User: The target is nitrate reductase from Shewanella, possibly just one domain of it.

Target sequence: MAIDQLQQGQAKRLSLLWLWLQQDETRLAALMVCQKVMQQQGITDWLISAGFIRNLIWDNLHSMTSQPLNDIDVIYWRDNNPSSAEDQAIEALLVKQIALPWSVKNQARMHLRNGDMPYISCADAMSFWPEKQTAIGVKLASIDDLTSAEFQLQVTSVFGLSCLFDLSLSPNPKRDKAIFNHRVSQKGWLIHYSKLLVTE

Starting nanobody, numbered sequentially: EVQLVESGGGLVQPGGSLRLSCAASDYILSRYIIGWYRQAPGKGREFVAAIFRIGFKKYADSVKGRFTISRDNSKNTVYLQMNSLRAEDTAVYYCAAINFGGEILVYWGQGTQVTVSS

In silico complex, binder last:
């Protein structure tokens, strides 16, 4: 594949993702609220991740109406006194702004729960997640003006966007494949998203 | 056809209040995010507040706690309640109907002057 064709494919995927986010006011509002709260807390390494983005892409590629999210997975990394109490305080601030099912986790404290060495960033933590398609996060730039050219999406895709857009479902080789298999079964993704194909 | 008509501007003393109205044509409130922007002499147009179709409200930091955006769908009207006004709030205030699909701003109103002067 020519490098120009790969770069054009990634730009098209980013443009489609941004278009779909802009058309989903609940997700857009969630990103704006999270950006404001994280800025107020002095947190710069944060993302809304996982099903927030994965399901948006899969819904659109299946021509489905977006279903309500069961949770909104907010991750951040701050190695200054990480605690579950801090996570819960941020959740309370988010709920006060908009009543959504927020889940906030400081990745600097999650390594023990996951049996890993300490993570050094949100992107590092996501690199260990069991499906490649779940290891994606987004945030908005710190811009108040909705009409600014700088009002745009910032995407962190650990395994790239192609695995989401080609409708594959892939285990992360850094994790035990049994975890992947269990999650695929429990989530019912292959039943709900009929175009998905499990790949290696 | 999108039409936006602002009203309610005027002269007010510092600490006073004004309520701006943006009357929109047809079903604009069900199709667009409605925003308020302002432009002081010699400055660029700046964001003030917006209300989303889903009811989410966003404010600039400089007006938070003093201004409240709201809407009445039965009247196709968005309001900006401005309290505790300051000299720095002096500007022409514009209503905007914002259609996302590449961050293109679709329509502006004519503007209404707000002057805060002792």

All structures and binding effects here come from prediction, not laboratory testing.

The first candidate carries G102D. In the binder's CDR3, Gly102 only grazes target Gln22. Does this improve predicted binding?

Reply: No, it is predicted to bind worse. Asp102 just brushes target Leu19, and contacts shift elsewhere, leaving no clear cause. The starting design remains the template, the best so far and the basis for the next mutation.

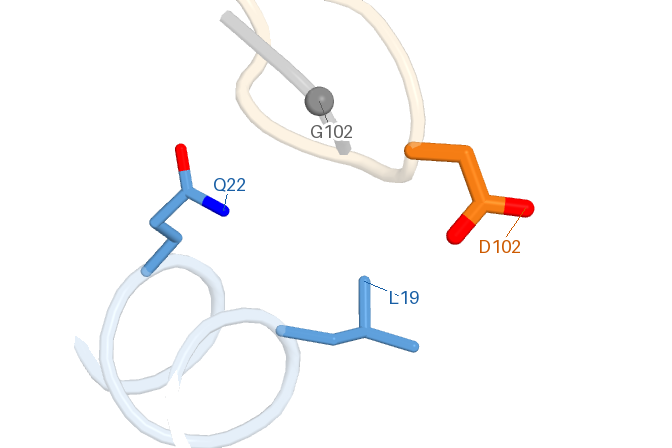
G102D near target Leu19 and Gln22, with the old side chain gray, the new one orange and target residues blue. The close-ups each come from a single predicted structure, whose polar contacts are dashed; the text follows the consensus of the predictions, so the two can differ.

User: Binder Lys58, in CDR2, touches target Leu146 and forms a salt bridge with Asp144. Is K58W likely to strengthen binding?

Reply: Yes, likely. Trp58 lies against target Met32, Val33, Lys36 and Ile143. Covering this largely hydrophobic patch with a broad ring probably outweighs the lost salt bridge. This candidate becomes the template.

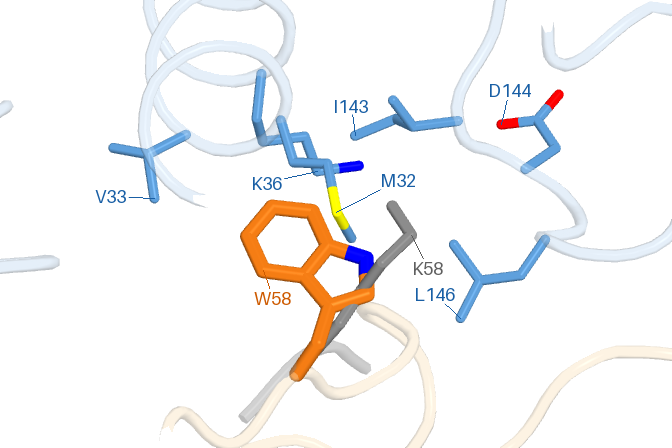
K58W with target Met32, Val33, Lys36, Ile143, Asp144 and Leu146.

User: What's the verdict on F56Y? This CDR2 phenylalanine rests on the target's Ala29, Val33 and Ile98.

Reply: Unfavourable, with weaker predicted binding. Tyr56 keeps all three contacts, but the salt bridge from binder Asp61 to target Lys36 disappears. The added hydroxyl may suit these nonpolar surroundings poorly.

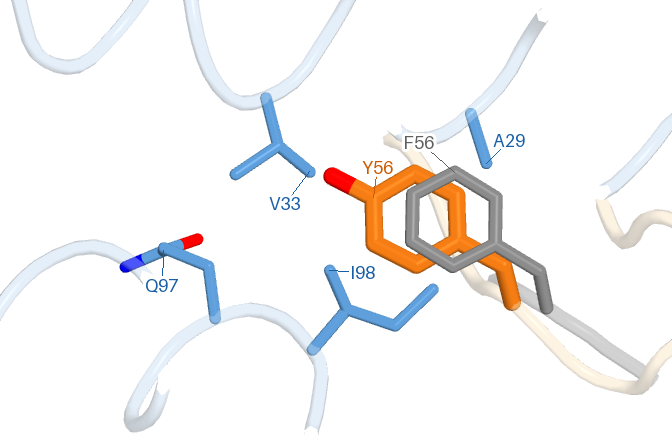
F56Y with target Ala29, Val33, Gln97 and Ile98.

User: The binder's own Ile98, in CDR3, touches target Leu146 and Thr147. Does I98S send predicted binding up, down or leave it flat?

Reply: Down. Ser98 makes no lasting contact, and binder Tyr37 loses its hydrogen bond to target Asp145. Serine is probably too small and polar to support this target loop.

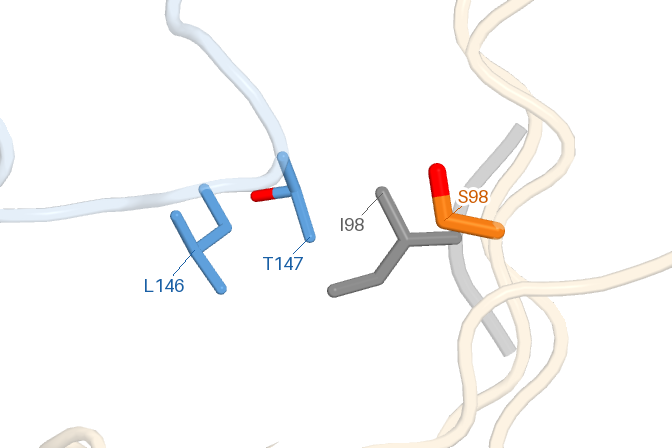
I98S with target Leu146 and Thr147.

User: Does F56I help, replacing the binder ring that meets target Ala29, Val33 and Ile98?

Reply: No, predicted binding is far worse. Ile56 keeps target Ala29 and Ile98 but loses Val33. Together with the tyrosine result, this suggests the site needs both phenylalanine's reach and its nonpolar character.

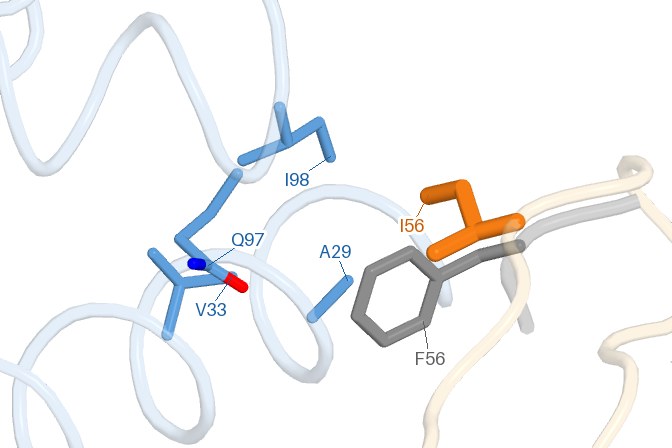
F56I with target Ala29, Val33, Gln97 and Ile98.

User: Binder Phe52, in CDR2, sits against target Glu25, Leu28 and Met32. Is F52E likely to strengthen binding?

Reply: No, it is predicted to weaken it greatly. No reliable bound arrangement emerges, so the new contacts are unknown. Plausibly, glutamate both removes hydrophobic packing and repels target Glu25.

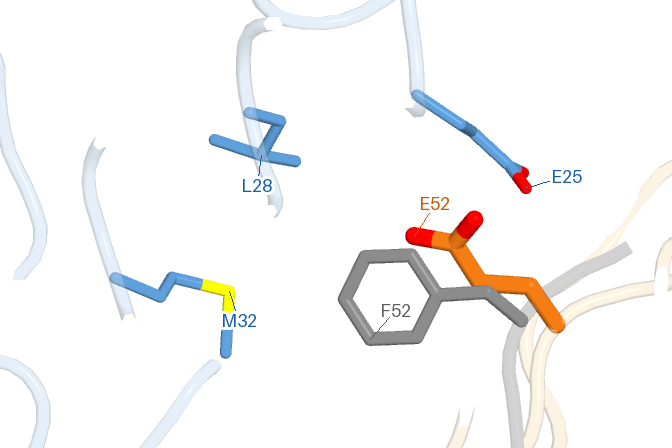
F52E laid onto the template's pose, with target Glu25, Leu28 and Met32.

User: What's the verdict on W58L? The binder's tryptophan covers target Met32, Val33, Lys36 and Ile143.

Reply: Very unfavourable, with much weaker predicted binding. Leu58 only skims target Met32, Lys36, Ile143 and Leu146. It is hydrophobic, but apparently too small to fill the space.

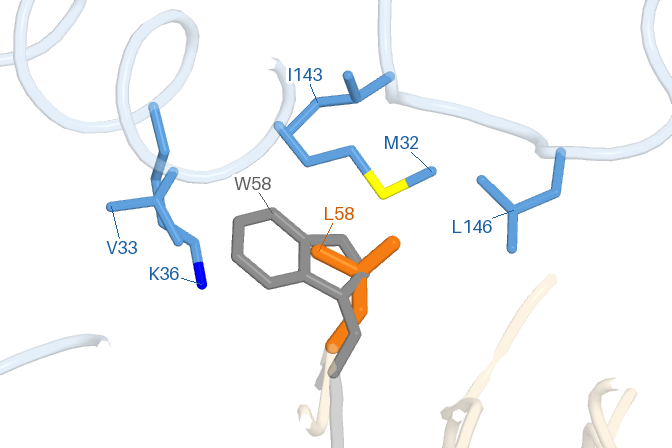
W58L with target Met32, Val33, Lys36, Ile143 and Leu146.

User: Up, down or flat for F52I, which replaces the binder ring touching target Glu25, Leu28 and Met32?

Reply: Down, in the prediction. Ile52 meets target Ala29 instead, and binder Arg53 loses its backbone hydrogen bond to target Glu25. The shorter, branched side chain probably seats CDR2 differently on the helix.

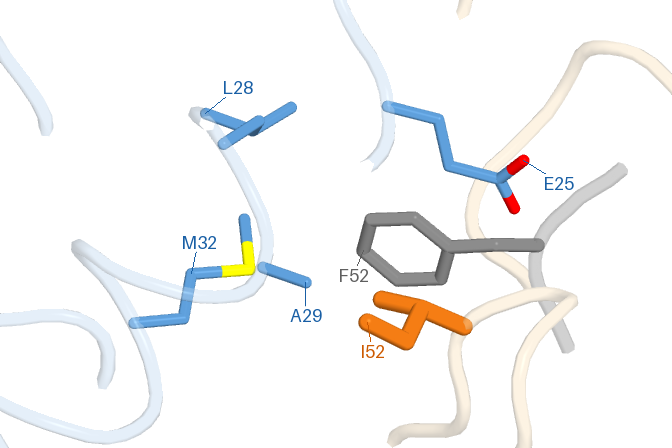
F52I with target Glu25, Leu28, Ala29 and Met32.

User: Binder Ile104, in CDR3, leans on target Thr147. Does I104W make it bind better?

Reply: No, predicted binding stays about the same. Trp104 reaches target Leu146, Ser148 and Ala149, but binder Ile98 and Val106 come away from Thr147. Gains and losses may cancel, and the template is unchanged.

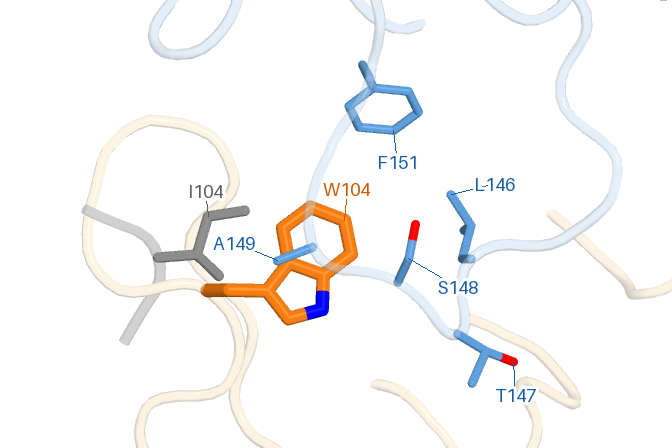
I104W, with the old binder laid onto the new pose, near target Leu146, Thr147, Ser148, Ala149 and Phe151.

User: Binder Arg53, in CDR2, holds target Glu25 through packing, a salt bridge and a backbone hydrogen bond. Is R53P likely to strengthen binding?

Reply: No, it probably weakens it sharply. Pro53 still touches Glu25, but has neither a positive charge nor a backbone NH. Both polar links vanish, as does binder Phe52's contact with Glu25, which likely explains the drop.

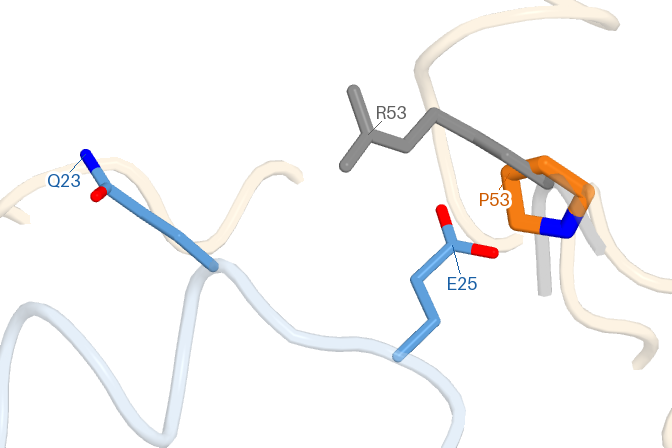
R53P with target Gln23 and Glu25.

User: What's the verdict on F52L, given binder Phe52's contacts with target Glu25, Leu28 and Met32?

Reply: Unfavourable: predicted binding weakens. Leu52 retains only Glu25. Since isoleucine also falls short, the aromatic ring's size and shape seem to matter beyond hydrophobicity alone.

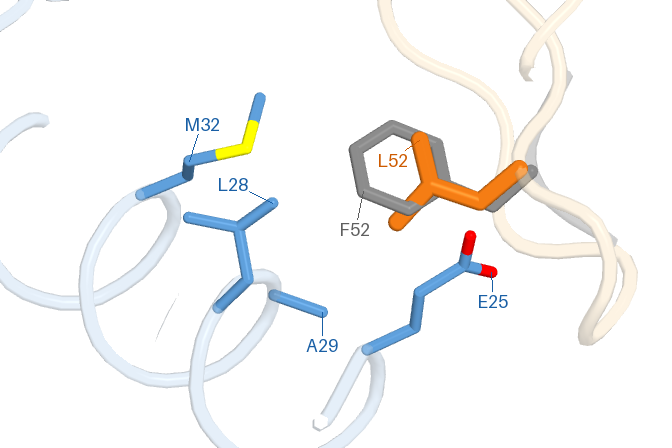
F52L with target Glu25, Leu28, Ala29 and Met32.

User: In the template, binder Gly102 grazes target Leu19. Up, down or flat for G102S?

Reply: Flat, as modelled. Ser102 touches Leu19 just as lightly. This peripheral position seems to tolerate a small neutral side chain better than aspartate, but the template keeps glycine.

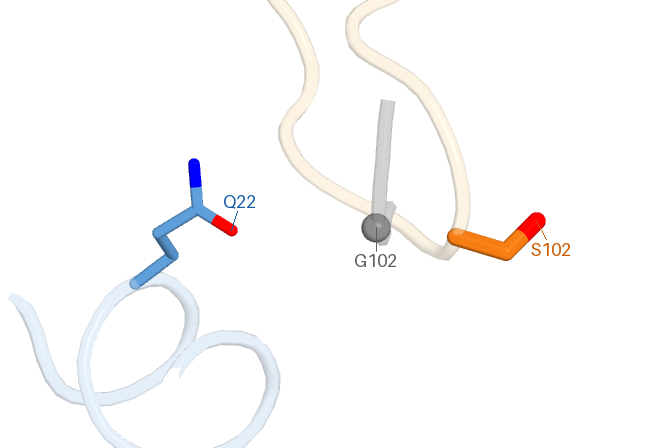
G102S near target Gln22.

User: Binder Asn99, in CDR3, has no persistent contact with the target. Does N99R improve binding?

Reply: Yes, predicted binding goes up. Arg99 makes no persistent contact either, although binder Phe47 regains its packing against target Asp144 and Asp145. The effect may be indirect, through loop shape or overall charge, but the contacts don't settle it. The template now carries K58W and N99R.

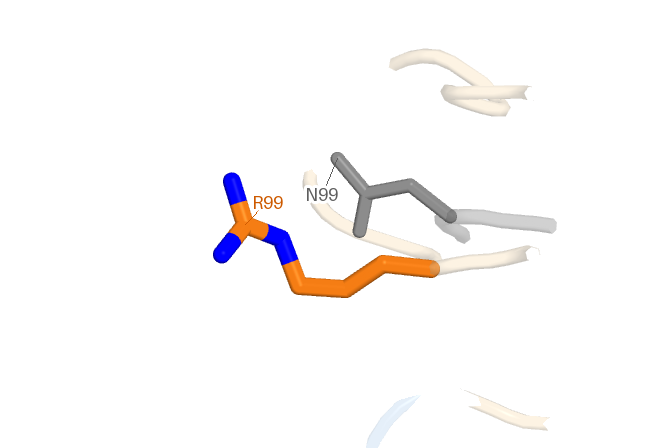
N99R, with no target residue close enough to draw.

User: In this template, binder Trp58 rests on target Met32 and Lys36. Is W58L likely to strengthen binding here?

Reply: No, it is expected to weaken it greatly. Leu58 keeps only Lys36, while binder Tyr37 and Phe47 lose their packing against target Asp145, and Phe47 also leaves Asp144. The large ring appears important with or without Arg99.

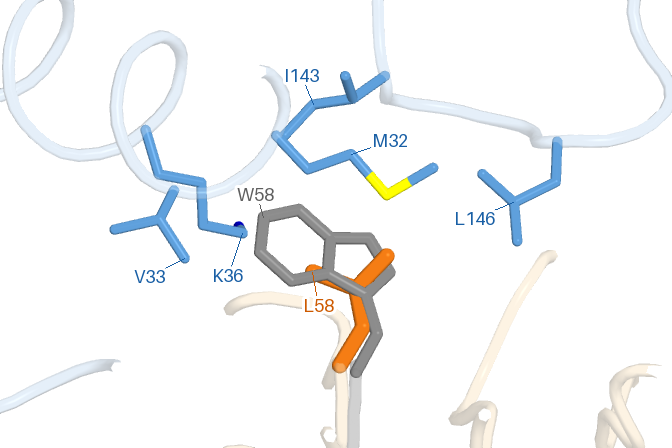
W58L with target Met32, Val33, Lys36, Ile143 and Leu146.

User: What's the verdict on I33F? This CDR1 isoleucine touches target Glu25.

Reply: Neutral, with predicted binding essentially unchanged. Phe33 contacts target Leu146 instead, while binder Ile98 loses that same residue. This looks like a trade of contacts, and the template keeps Ile33.

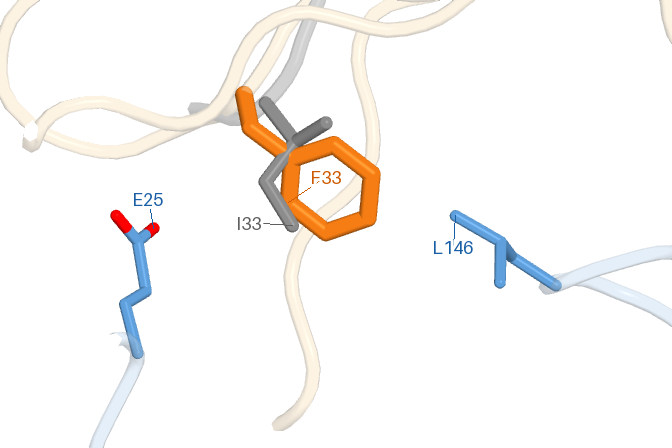
I33F with target Glu25 and Leu146.

User: Binder Phe100, in CDR3, lies against target Gln22, Leu28 and Phe151. Up, down or flat for F100R?

Reply: Up, by prediction. Arg100 gives up Leu28 but still packs against Gln22 and Phe151, and it hydrogen-bonds to Gln22 and the backbone of target Leu146 and Ser148. Its long stem probably preserves packing while its tip satisfies polar groups that phenylalanine cannot. F100R joins the template.

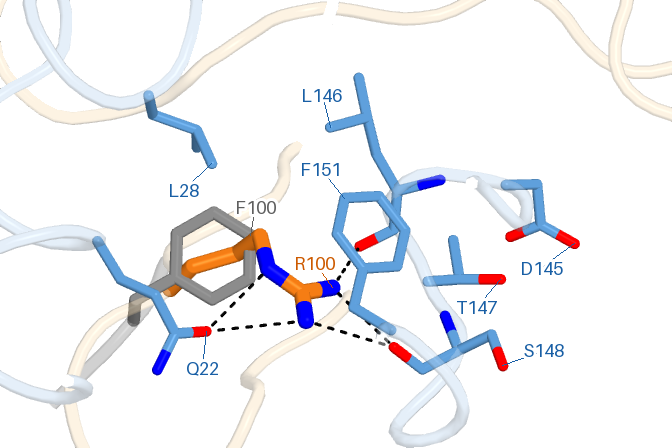
F100R with target Gln22, Leu28, Asp145, Leu146, Thr147, Ser148 and Phe151.

User: Binder Ile104 now touches target Thr147 and Ala149. Does I104R improve binding?

Reply: No, predicted binding stays about level, so the template stands. Arg104 has no stable contact, and binder Arg100 loses its bond to target Ser148, while binder Leu105 picks up Thr147. With tryptophan also neutral, position 104 seems to contribute little.

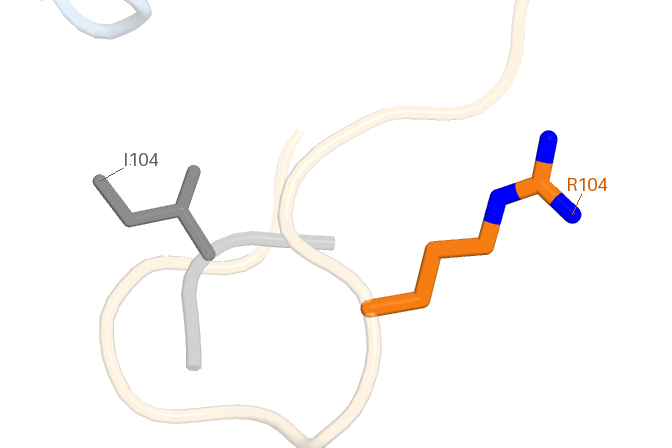
I104R, with the old binder laid onto the new pose and no target residue close enough to draw.

User: Binder Glu103, in CDR3, makes no lasting target contact. Is E103R likely to strengthen binding?

Reply: No, it is probably neutral, and it isn't kept. Arg103 finds no partner either, suggesting that extra positive charge alone is not enough.

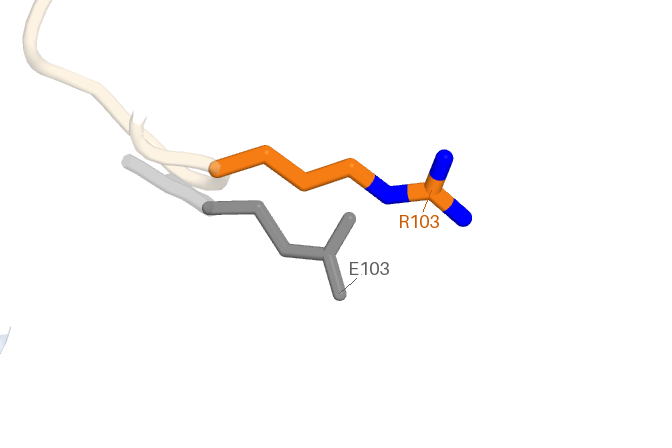
E103R, with no target residue close enough to draw.

User: Which design is best overall?

Reply: The one combining K58W, N99R and F100R, which is predicted to bind far better than the start and has a confidently modelled interface.

Final sequence: EVQLVESGGGLVQPGGSLRLSCAASDYILSRYIIGWYRQAPGKGREFVAAIFRIGFKWYADSVKGRFTISRDNSKNTVYLQMNSLRAEDTAVYYCAAIRRGGEILVYWGQGTQVTVSS

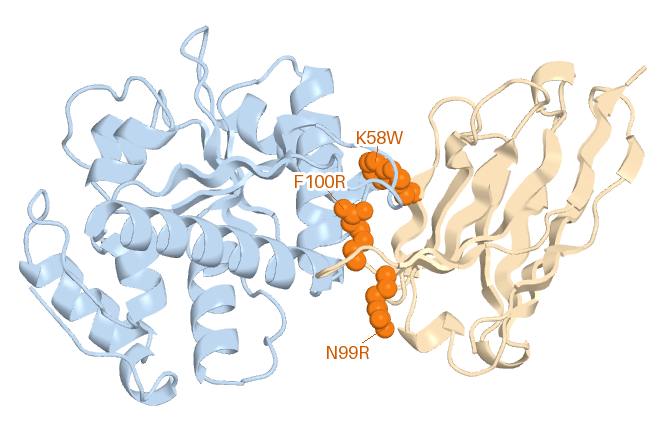
The final complex, target pale blue and binder pale orange, with side chains that differ from the start as orange spheres.

User: What does this target want from a binder?

Reply: The predictions favour aromatic side chains in CDR2 along the target's helical face: Phe52 against Glu25, Ala29 and Met32, Phe56 against Ala29, Val33 and Ile98, and Trp58 over Met32, Val33, Lys36 and Ile143. Binder Arg53 anchors target Glu25 through both charge and backbone.

In CDR3, they favour hydrophobic Ile98 against target Leu146 and Thr147, and Arg100 linking target Gln22 to the backbone of Leu146 and Ser148. Binder Arg99 also helps, for unclear reasons, whereas the changes at binder positions 33, 103 and 104 make little difference.

They argue against swapping the CDR2 rings for smaller aliphatic side chains, and against glutamate at binder position 52, proline at 53, tyrosine at 56, serine at 98 and aspartate at 102.